# Design review: a minibinder for an archaeal antibiotic biosynthesis monooxygenase

The target was an antibiotic biosynthesis monooxygenase from an archaeon.

Target sequence: MTITLIATMSIREGMMEDAKKALKEGVPKVLANEPGLLEYSPHTVGGKGNENLIIFYEIYKDQEAQKIHGENQRKFDFMHTFGRYVDRNVPVDFKFCSKIL

Starting binder sequence: EKLSAKEEKIKLAKLFVIFGRLAKKNPRFSKVFDKYKKEFEEVLENGDSSEEELLQAKMLLRYMFQSVFFYDEDDGEDDEEYRELKKAFDKFQ

A model of the two together, with the target as the first chain:
């Protein structure tokens, strides 16, 4: 059974372009190294007031794939680099989703 | 899957308590803890929690821990309680 997660995070003021650069470099490497990670795509959010938001859309093949991703996040240089741009004063929002269709 | 649902729930409750202690002394932990505290309490207090609900609670706790860990690059690794939580959580996974 697949696991779907939507994670919303806030980027520190002035750091969105740096954050995008880190994501452009790191996300393809994560996907290449994790065959059980079926979807791993960051998005900017449209609309006034949303200029500092990034939403990750994530789909894992199963629980094992999600566990592997979590273990890899502690070890990847990308997550340490990208994490510096995240606003630590705004907690990440996690939504566990189930497909209707 | 060697733990019963009851045993797994007890272990989740212990990890949640440890996380709460860290939240009282570290603002990074307090904000994410406060955000999800009620959801955890509902799962832990419900005697009839499904396997899916327990799985989601376990994943949520993992992400709460990981969200703090991503931000810990500058400091925080010296905290013995943080290392105890990480060790206990890694063993539970």
């Amino acid at each position: 059974m697949t696991i779907t997660l939507i994670a919303t995070m806030s980027i520190r003021e002035g750091m969105m372009e740096d954050a995008k650069k880190a994501l452009k470099e790191g996300v393809p490497k994560v996907l290449a190294n994790e065959p059980g990670l079926l979807e791993y795509s960051p998005h900017t959010v449209g609309g006034k007031g949303n200029e500092n938001l990034i939403i990750f859309y994530e789909i894992y093949k199963d629980q094992e794939a999600q566990k592997i991703h979590g273990e890899n996040q502690r070890k990847f240089d990308f997550m340490h680099t990208f994490g510096r741009y995240v606003d630590r004063n705004v907690p990440v929002d996690f939504k566990f989703c189930s497909k209707i269709l | 899957e060697k733990l019963s649902a009851k045993e797994e729930k007890i272990k989740l409750a212990k990890l949640f308590v440890i996380f709460g202690r860290l939240a009282k002394k570290n603002p990074r932990f307090s904000k994410v803890f406060d955000k999800y505290k009620k959801e955890f309490e509902e799962v832990l207090e419900n005697g009839d929690s499904s396997e899916e609900e327990l799985l989601q609670a376990k994943m949520l706790l993992r992400y709460m821990f990981q969200s703090v860990f991503f931000y810990d690059e500058d400091d925080g690794e010296d905290d013995e309680e943080y290392r105890e939580l990480k060790k206990a959580f890694d063993k539970f996974q």

Structures and outcomes alike were computed, not measured by experiment.

## Step 1. Binder positions 52 and 55

Mutating glutamate 52 to aspartate and leucine 55 to glutamine, both in helix 3, was predicted to weaken binding relative to the starting design, which served as the reference. Leu55 had rested against target Gln63, while Glu52 had only grazed target Ser98. The variant could not be placed reliably, so its contacts were unknown. Loss of nonpolar packing or aspartate's poorer fit in a helix may have been responsible. Neither mutation was kept.

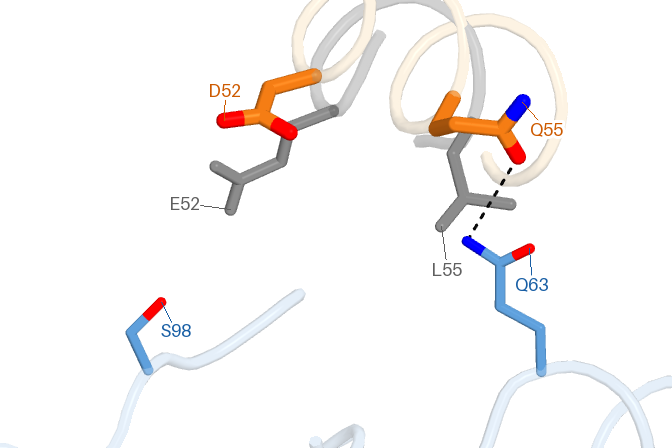
Leucine 55 to glutamine and glutamate 52 to aspartate, with old side chains in gray, new ones in orange, and target Gln63 and Ser98 in blue. In every panel, a dashed line is a polar contact in that particular model; a bond that most other predictions lack is treated as absent in the text.

## Step 2. Binder positions 74 and 86

The mutations were aspartate 74 to asparagine, in the loop after helix 3, and lysine 86 to phenylalanine, in helix 4; the computed verdict was neutral for binding. Uncharged Asn74 gave up a salt bridge to target Arg88, while Phe86 lay against target Arg74, where the lysine had held no lasting contact. Binder Phe70 and Tyr71 also lost packing with target Gln73 and Val86, respectively. Gains and losses may have cancelled, and the reference stood.

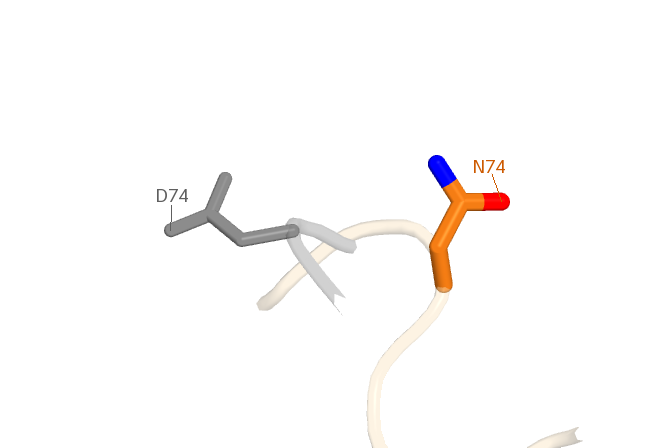
Aspartate 74 to asparagine, with the old binder overlaid on the new pose and no target residue near enough to draw.

## Step 3. Binder position 36

With tyrosine 36 mutated to phenylalanine in helix 2, modelled affinity declined relative to the reference. Tyr36 had packed against target Phe94 and hydrogen-bonded to the backbone of target strand residues Val92 and Phe94. The variant gave no trustworthy pose. Since phenylalanine keeps the ring and lacks only the hydroxyl, those hydrogen bonds probably helped anchor the binder. Tyrosine was retained.

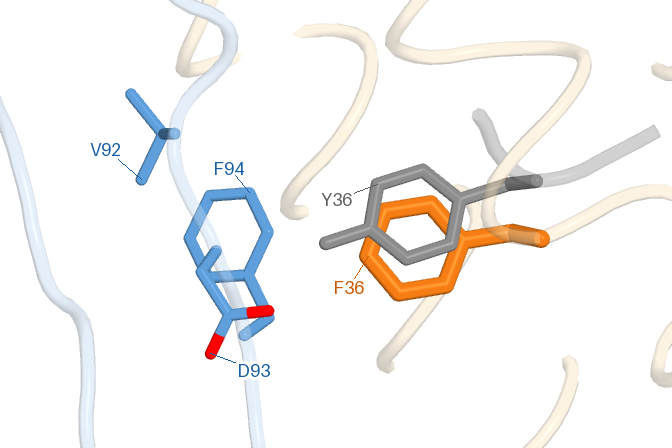
Tyrosine 36 to phenylalanine, beside target Val92, Asp93 and Phe94.

## Step 4. Binder positions 71 and 73

For the loop mutations tyrosine 71 to aspartate and glutamate 73 to leucine, binding was expected to remain about the same. Tyr71 had lain against target Val86 and Arg88; Asp71 kept only the arginine but added a salt bridge to it. Leu73 lost the glutamate's contact with target Arg84, and several helix 3 contacts shifted. The new charge pair may have offset the lost packing. Neither mutation was carried forward.

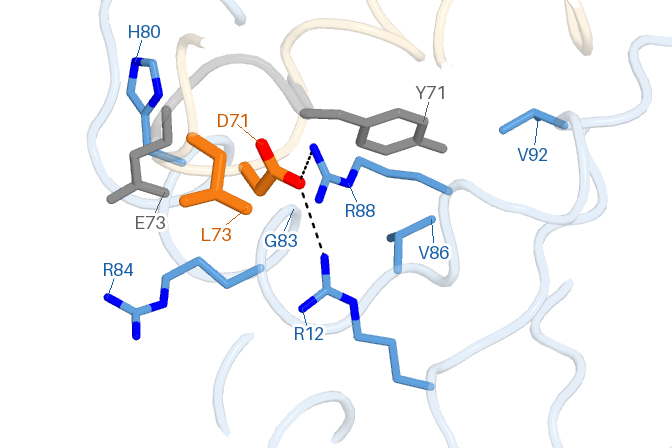
Tyrosine 71 to aspartate and glutamate 73 to leucine, with target residues including Arg84, Val86 and Arg88.

## Step 5. Binder positions 35 and 70

This variant combined lysine 35 to histidine, in helix 2, with phenylalanine 70 to methionine, in helix 3; the prediction was neutral for binding. His35 still touched target Pro91 and Asp93, with a hydrogen bond replacing the salt bridge to Asp93. Met70 met target Gln73 and Met79 just as the phenylalanine had. Both replacements apparently did much the same work as the originals, and the reference was unchanged.

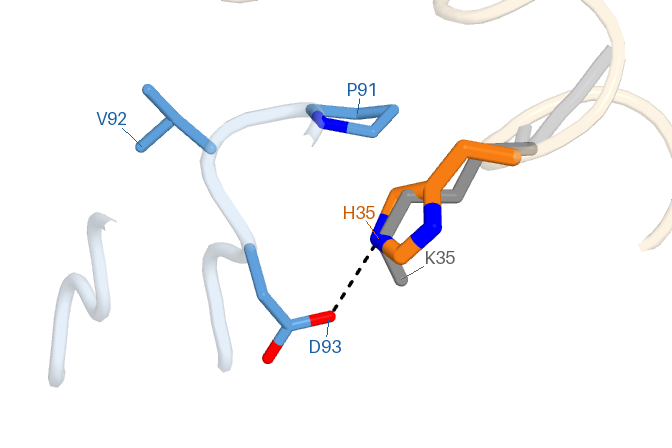
Lysine 35 to histidine, next to target Pro91, Val92 and Asp93.

## Step 6. Binder positions 52 and 73

After mutation of glutamate 52 to glutamine and glutamate 73 to aspartate, computed affinity was on par with the reference. Gln52 turned a glancing contact with target Ser98 into a hydrogen bond. In the loop, Asp73 traded packing against target Arg84 for a salt bridge to target Arg88. Polar contacts must compete with water, which may explain why these brought no clear gain. Both mutations were dropped.

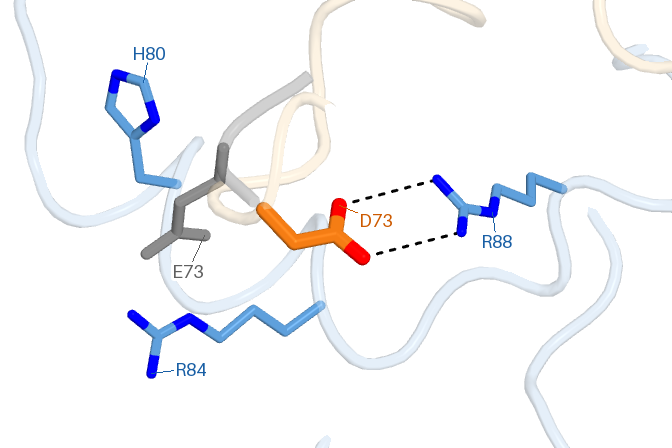
Glutamate 73 to aspartate, with target His80, Arg84 and Arg88.

## Step 7. Binder positions 70 and 86

Mutating phenylalanine 70 to tyrosine and lysine 86 to methionine was predicted to leave binding much as it was. Tyr70 kept the packing against target Gln73 and Met79, but its hydroxyl added no hydrogen bond to the target. Met86 reached target Arg74 from a previously unengaged position, as Phe86 had in step 2, again without evident benefit. The starting design remained the reference.

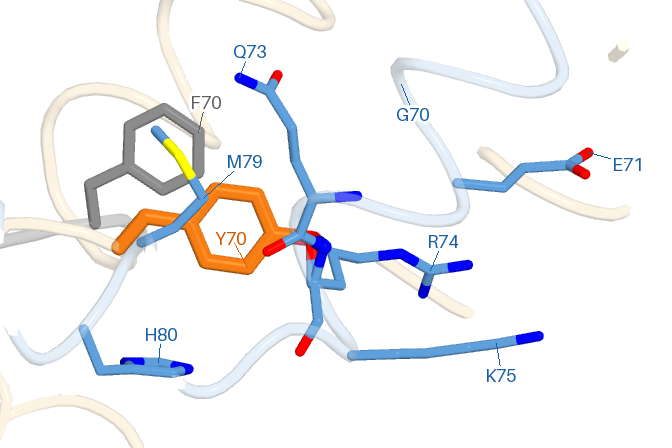
Phenylalanine 70 to tyrosine, among target residues including Gln73, Arg74, Met79 and His80.

## Step 8. Binder positions 31 and 66

The mutations were lysine 31 to serine, in helix 2, and glutamine 66 to arginine, in helix 3; the modelled effect on binding was neutral. Ser31 touched target Pro91 in place of the lysine's packing and hydrogen bonds with target Asn89, suggesting that those were dispensable. Arg66 sat against target Gly70 like the glutamine before it, with no salt bridge for its added charge. Neither was adopted.

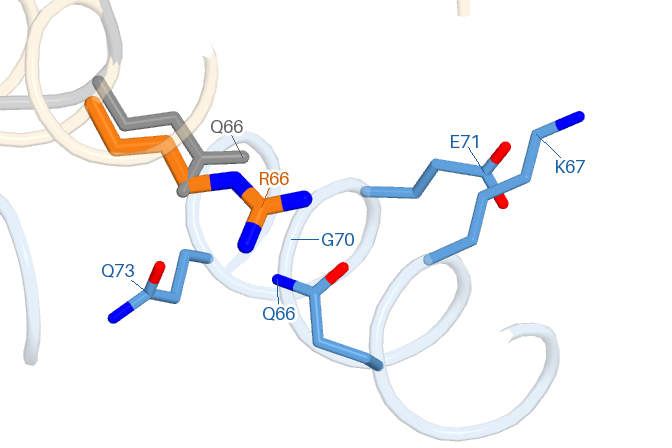
Glutamine 66 to arginine, with target residues including Gly70, Glu71 and Gln73.

## Step 9. Binder position 69

With phenylalanine 69 mutated to threonine in helix 3, predicted affinity improved greatly over the reference. The direct contacts did not explain this: Phe69 had only brushed target His80, and Thr69 had no consistent target partner. Elsewhere, binder Ser67 gained packing against target Val92, and binder Tyr71 lost contact with target Val86. Removing a bulky, little-used ring may have let the helix settle more favorably. This variant became the reference.

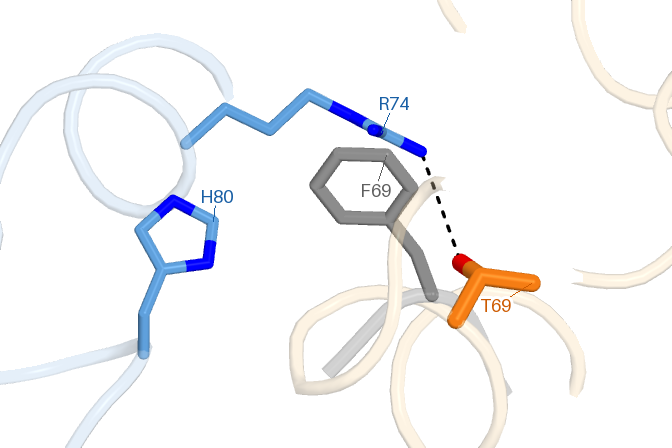
Phenylalanine 69 to threonine, near target Arg74 and His80.

## Step 10. Binder position 31

For the lysine 31 to proline variant, binding was expected to persist essentially unchanged. Pro31 preserved the packing against target Asn89 and Pro91 but lost the hydrogen bond to the Asn89 backbone, while binder Tyr71 gained contact with target Arg88. Proline usually strains a helix, so its tolerance suggested that the modelled interface asked little of this position. It was not kept.

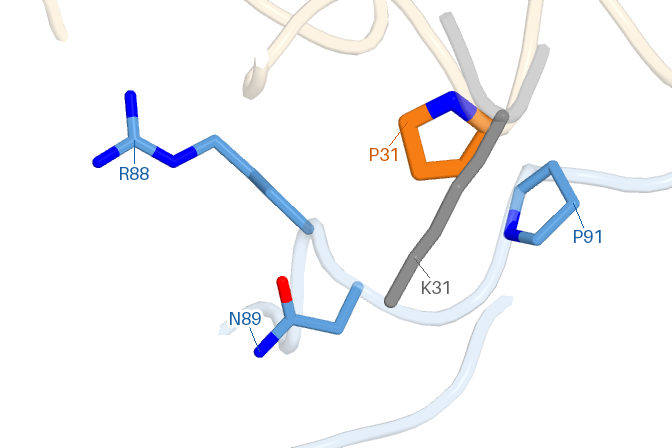
Lysine 31 to proline, beside target Arg88, Asn89 and Pro91.

## Step 11. Binder position 93

The mutation was glutamine 93 to asparagine, at the binder's C-terminus; the computed verdict on binding was neutral. Asn93 touched target Glu71, whereas the glutamine had made no persistent contact. Binder Met59 and Phe70 also picked up target Lys67 and Arg88, respectively. Chain ends are often mobile, so a contact there may have been worth little. The step 9 design remained the reference.

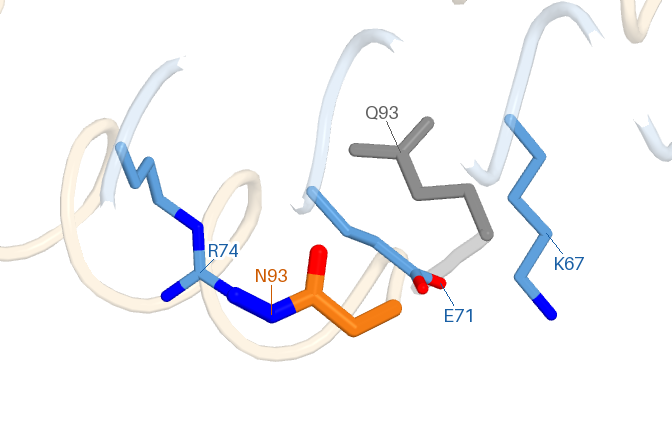
Glutamine 93 to asparagine, with the old binder overlaid on the new pose near target Lys67, Glu71 and Arg74.

## Step 12. Binder position 73

With glutamate 73 mutated to leucine, this time alone, modelled affinity was level with the reference. In that reference, Glu73 formed a salt bridge with target Arg74; Leu73 found no regular partner. The bridge therefore seemed to contribute little, perhaps because pairing charges from a flexible loop barely repaid the cost of ordering it. The mutation was set aside.

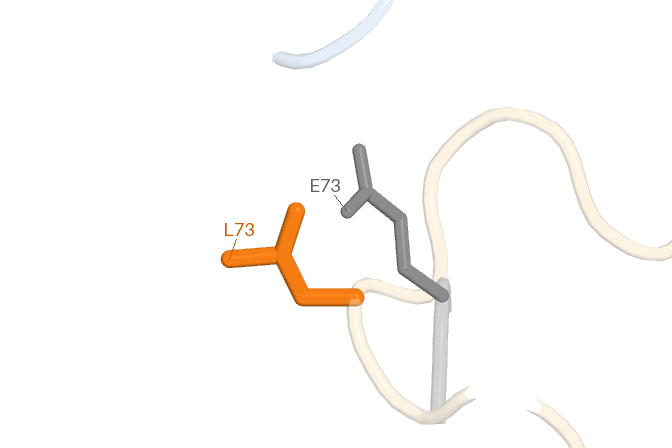
Glutamate 73 to leucine, with the old binder superposed on the new pose and no target residue within drawing range.

## Step 13. Binder positions 70 and 73

Mutating phenylalanine 70 to glutamine and glutamate 73 to glutamine was predicted to weaken binding. Position 70 exchanged a backbone hydrogen bond with target His80 for packing and a hydrogen bond with target Gln73. Binder Gln73 lost the salt bridge to target Arg74 and only skimmed target His80. Because that bridge had been expendable in step 12, the likelier cause was a polar amide at position 70, near nonpolar target Met79, though this mutation was not tested alone. The reference stood.

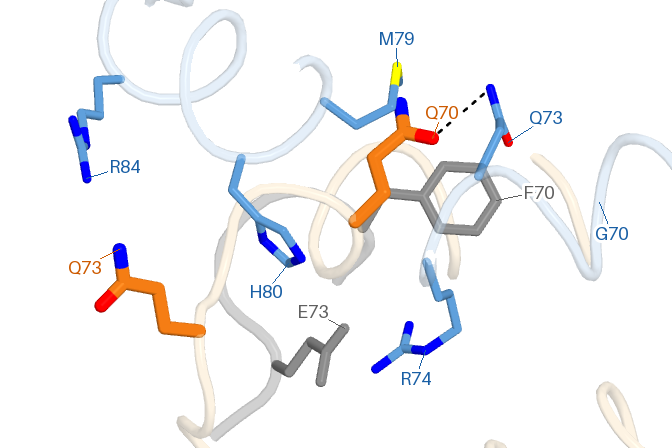
Phenylalanine 70 to glutamine and glutamate 73 to glutamine, with target residues including Gln73, Arg74, Met79 and His80.

## Step 14. Binder positions 31 and 60

This variant paired lysine 31 to arginine with leucine 60 to phenylalanine; the prediction was strongly destabilizing for binding. Arg31 hydrogen-bonded to target Asn89 but lost the lysine's packing there and against target Pro91. In helix 3, Leu60 had touched both Phe94 and Phe96 of the target, whereas Phe60 reached only Phe94. Nearby, binder Tyr63 lost its contacts with target Phe96 and Gln66 and gained a hydrogen bond to target Glu58.

Position 31 had tolerated serine and proline, so crowding by the larger ring at position 60 seemed the more plausible cause, although the two mutations were not separated. Both were discarded.

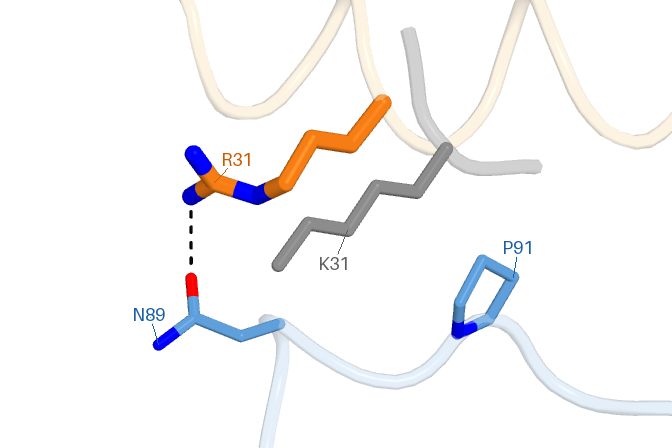
Lysine 31 to arginine, beside target Asn89 and Pro91.

## Step 15. Binder positions 63 and 70

With tyrosine 63 mutated to alanine and phenylalanine 70 to leucine, both in helix 3, computed affinity improved over the reference. Tyr63 had packed against target Leu5, Phe94 and Phe96 and hydrogen-bonded to target Gln66; Ala63 retained only Phe94. Leu70 replaced the backbone hydrogen bond to target His80 with packing against target Met9, Gln73, Met79 and Phe82, a largely nonpolar group well suited to leucine.

Binder Met59 and Arg62 also gained contacts with target Gln63, while binder Lys31 let go of target Asn89. The smaller residue at 63 may have let the helix shift and seat Leu70 more deeply, but the gain could be credited only to the pair. This variant became the reference.

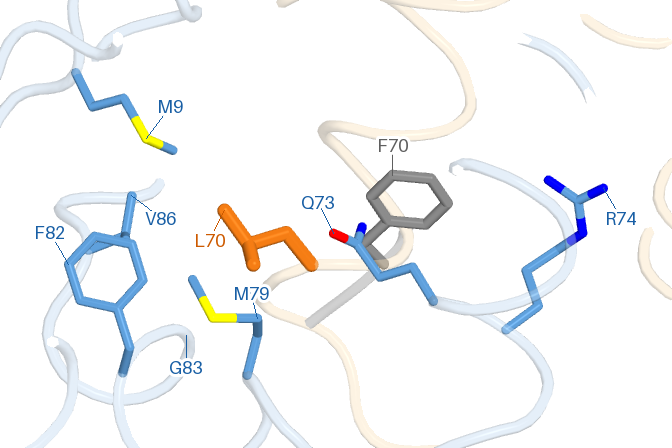
Phenylalanine 70 to leucine, among target residues including Met9, Gln73, Met79 and Phe82.

## Step 16. Binder positions 28 and 90

For arginine 28 to glutamate, in helix 2, with aspartate 90 to lysine, in helix 4, binding was expected to stay about the same. Glu28 rested against target Arg88, where the arginine had lacked a stable contact. Lys90 lost the aspartate's salt bridge to target Arg74, but also its unfavorable closeness to negatively charged target Glu71. These effects may have balanced, and neither mutation was kept.

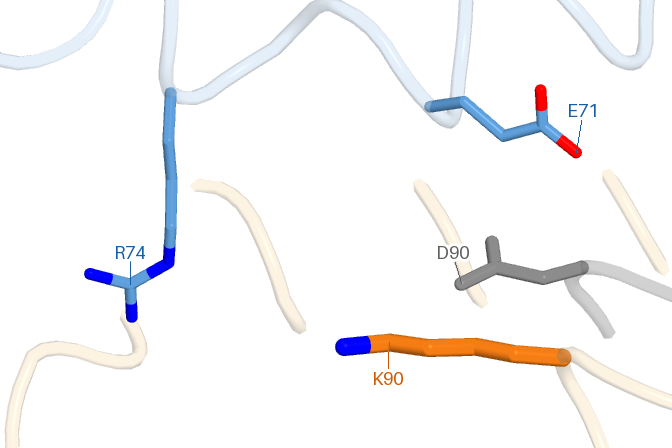
Aspartate 90 to lysine, with target Glu71 and Arg74.

## The overall best design

The step 15 variant was the best design, with predicted binding far better than that of the starting binder. It carried phenylalanine 69 to threonine, tyrosine 63 to alanine and phenylalanine 70 to leucine.

Final binder sequence: EKLSAKEEKIKLAKLFVIFGRLAKKNPRFSKVFDKYKKEFEEVLENGDSSEEELLQAKMLLRAMFQSVTLYDEDDGEDDEEYRELKKAFDKFQ

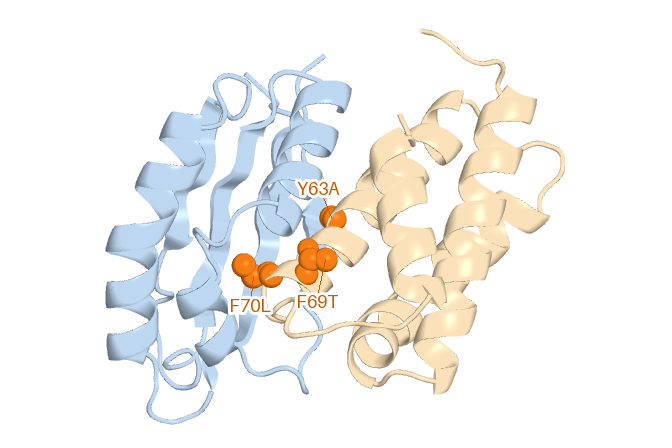
The final complex, with the target in pale blue, the binder in pale orange and the side chains that differ from the start as orange spheres.

## What this target wanted from a binder

The predictions favored a nonpolar face on helix 3, supported by a polar anchor on helix 2. In the confidently modelled final interface, binder Met59, Leu60, Ala63 and Met64 together covered target Ile3, Phe94 and Phe96. Binder Tyr36 hydrogen-bonded to the target backbone at Val92 and Phe94, and appeared to need its hydroxyl. The long polar side chains of binder Arg62 and Gln66 supplied hydrogen bonds along the target helix from Gln63 to Gln73.

The largest predicted gain came from a small, polar threonine at binder position 69, which lay against target Arg74 in the final model. Position 70 favored a hydrophobic side chain, best of all leucine in combination with alanine at 63, when it reached target Met9, Met79 and Phe82.

The predictions argued against phenylalanine at binder positions 36 and 69. Less certainly, because the evidence came from paired mutations, they also disfavored extra bulk at 60 and glutamine at 55 or 70. Rearranging peripheral charges and hydrogen bonds at 28, 31, 35, 73, 74 and 90 brought no predicted gain, which suggested that the fit of helix 3 mattered more than additional salt bridges.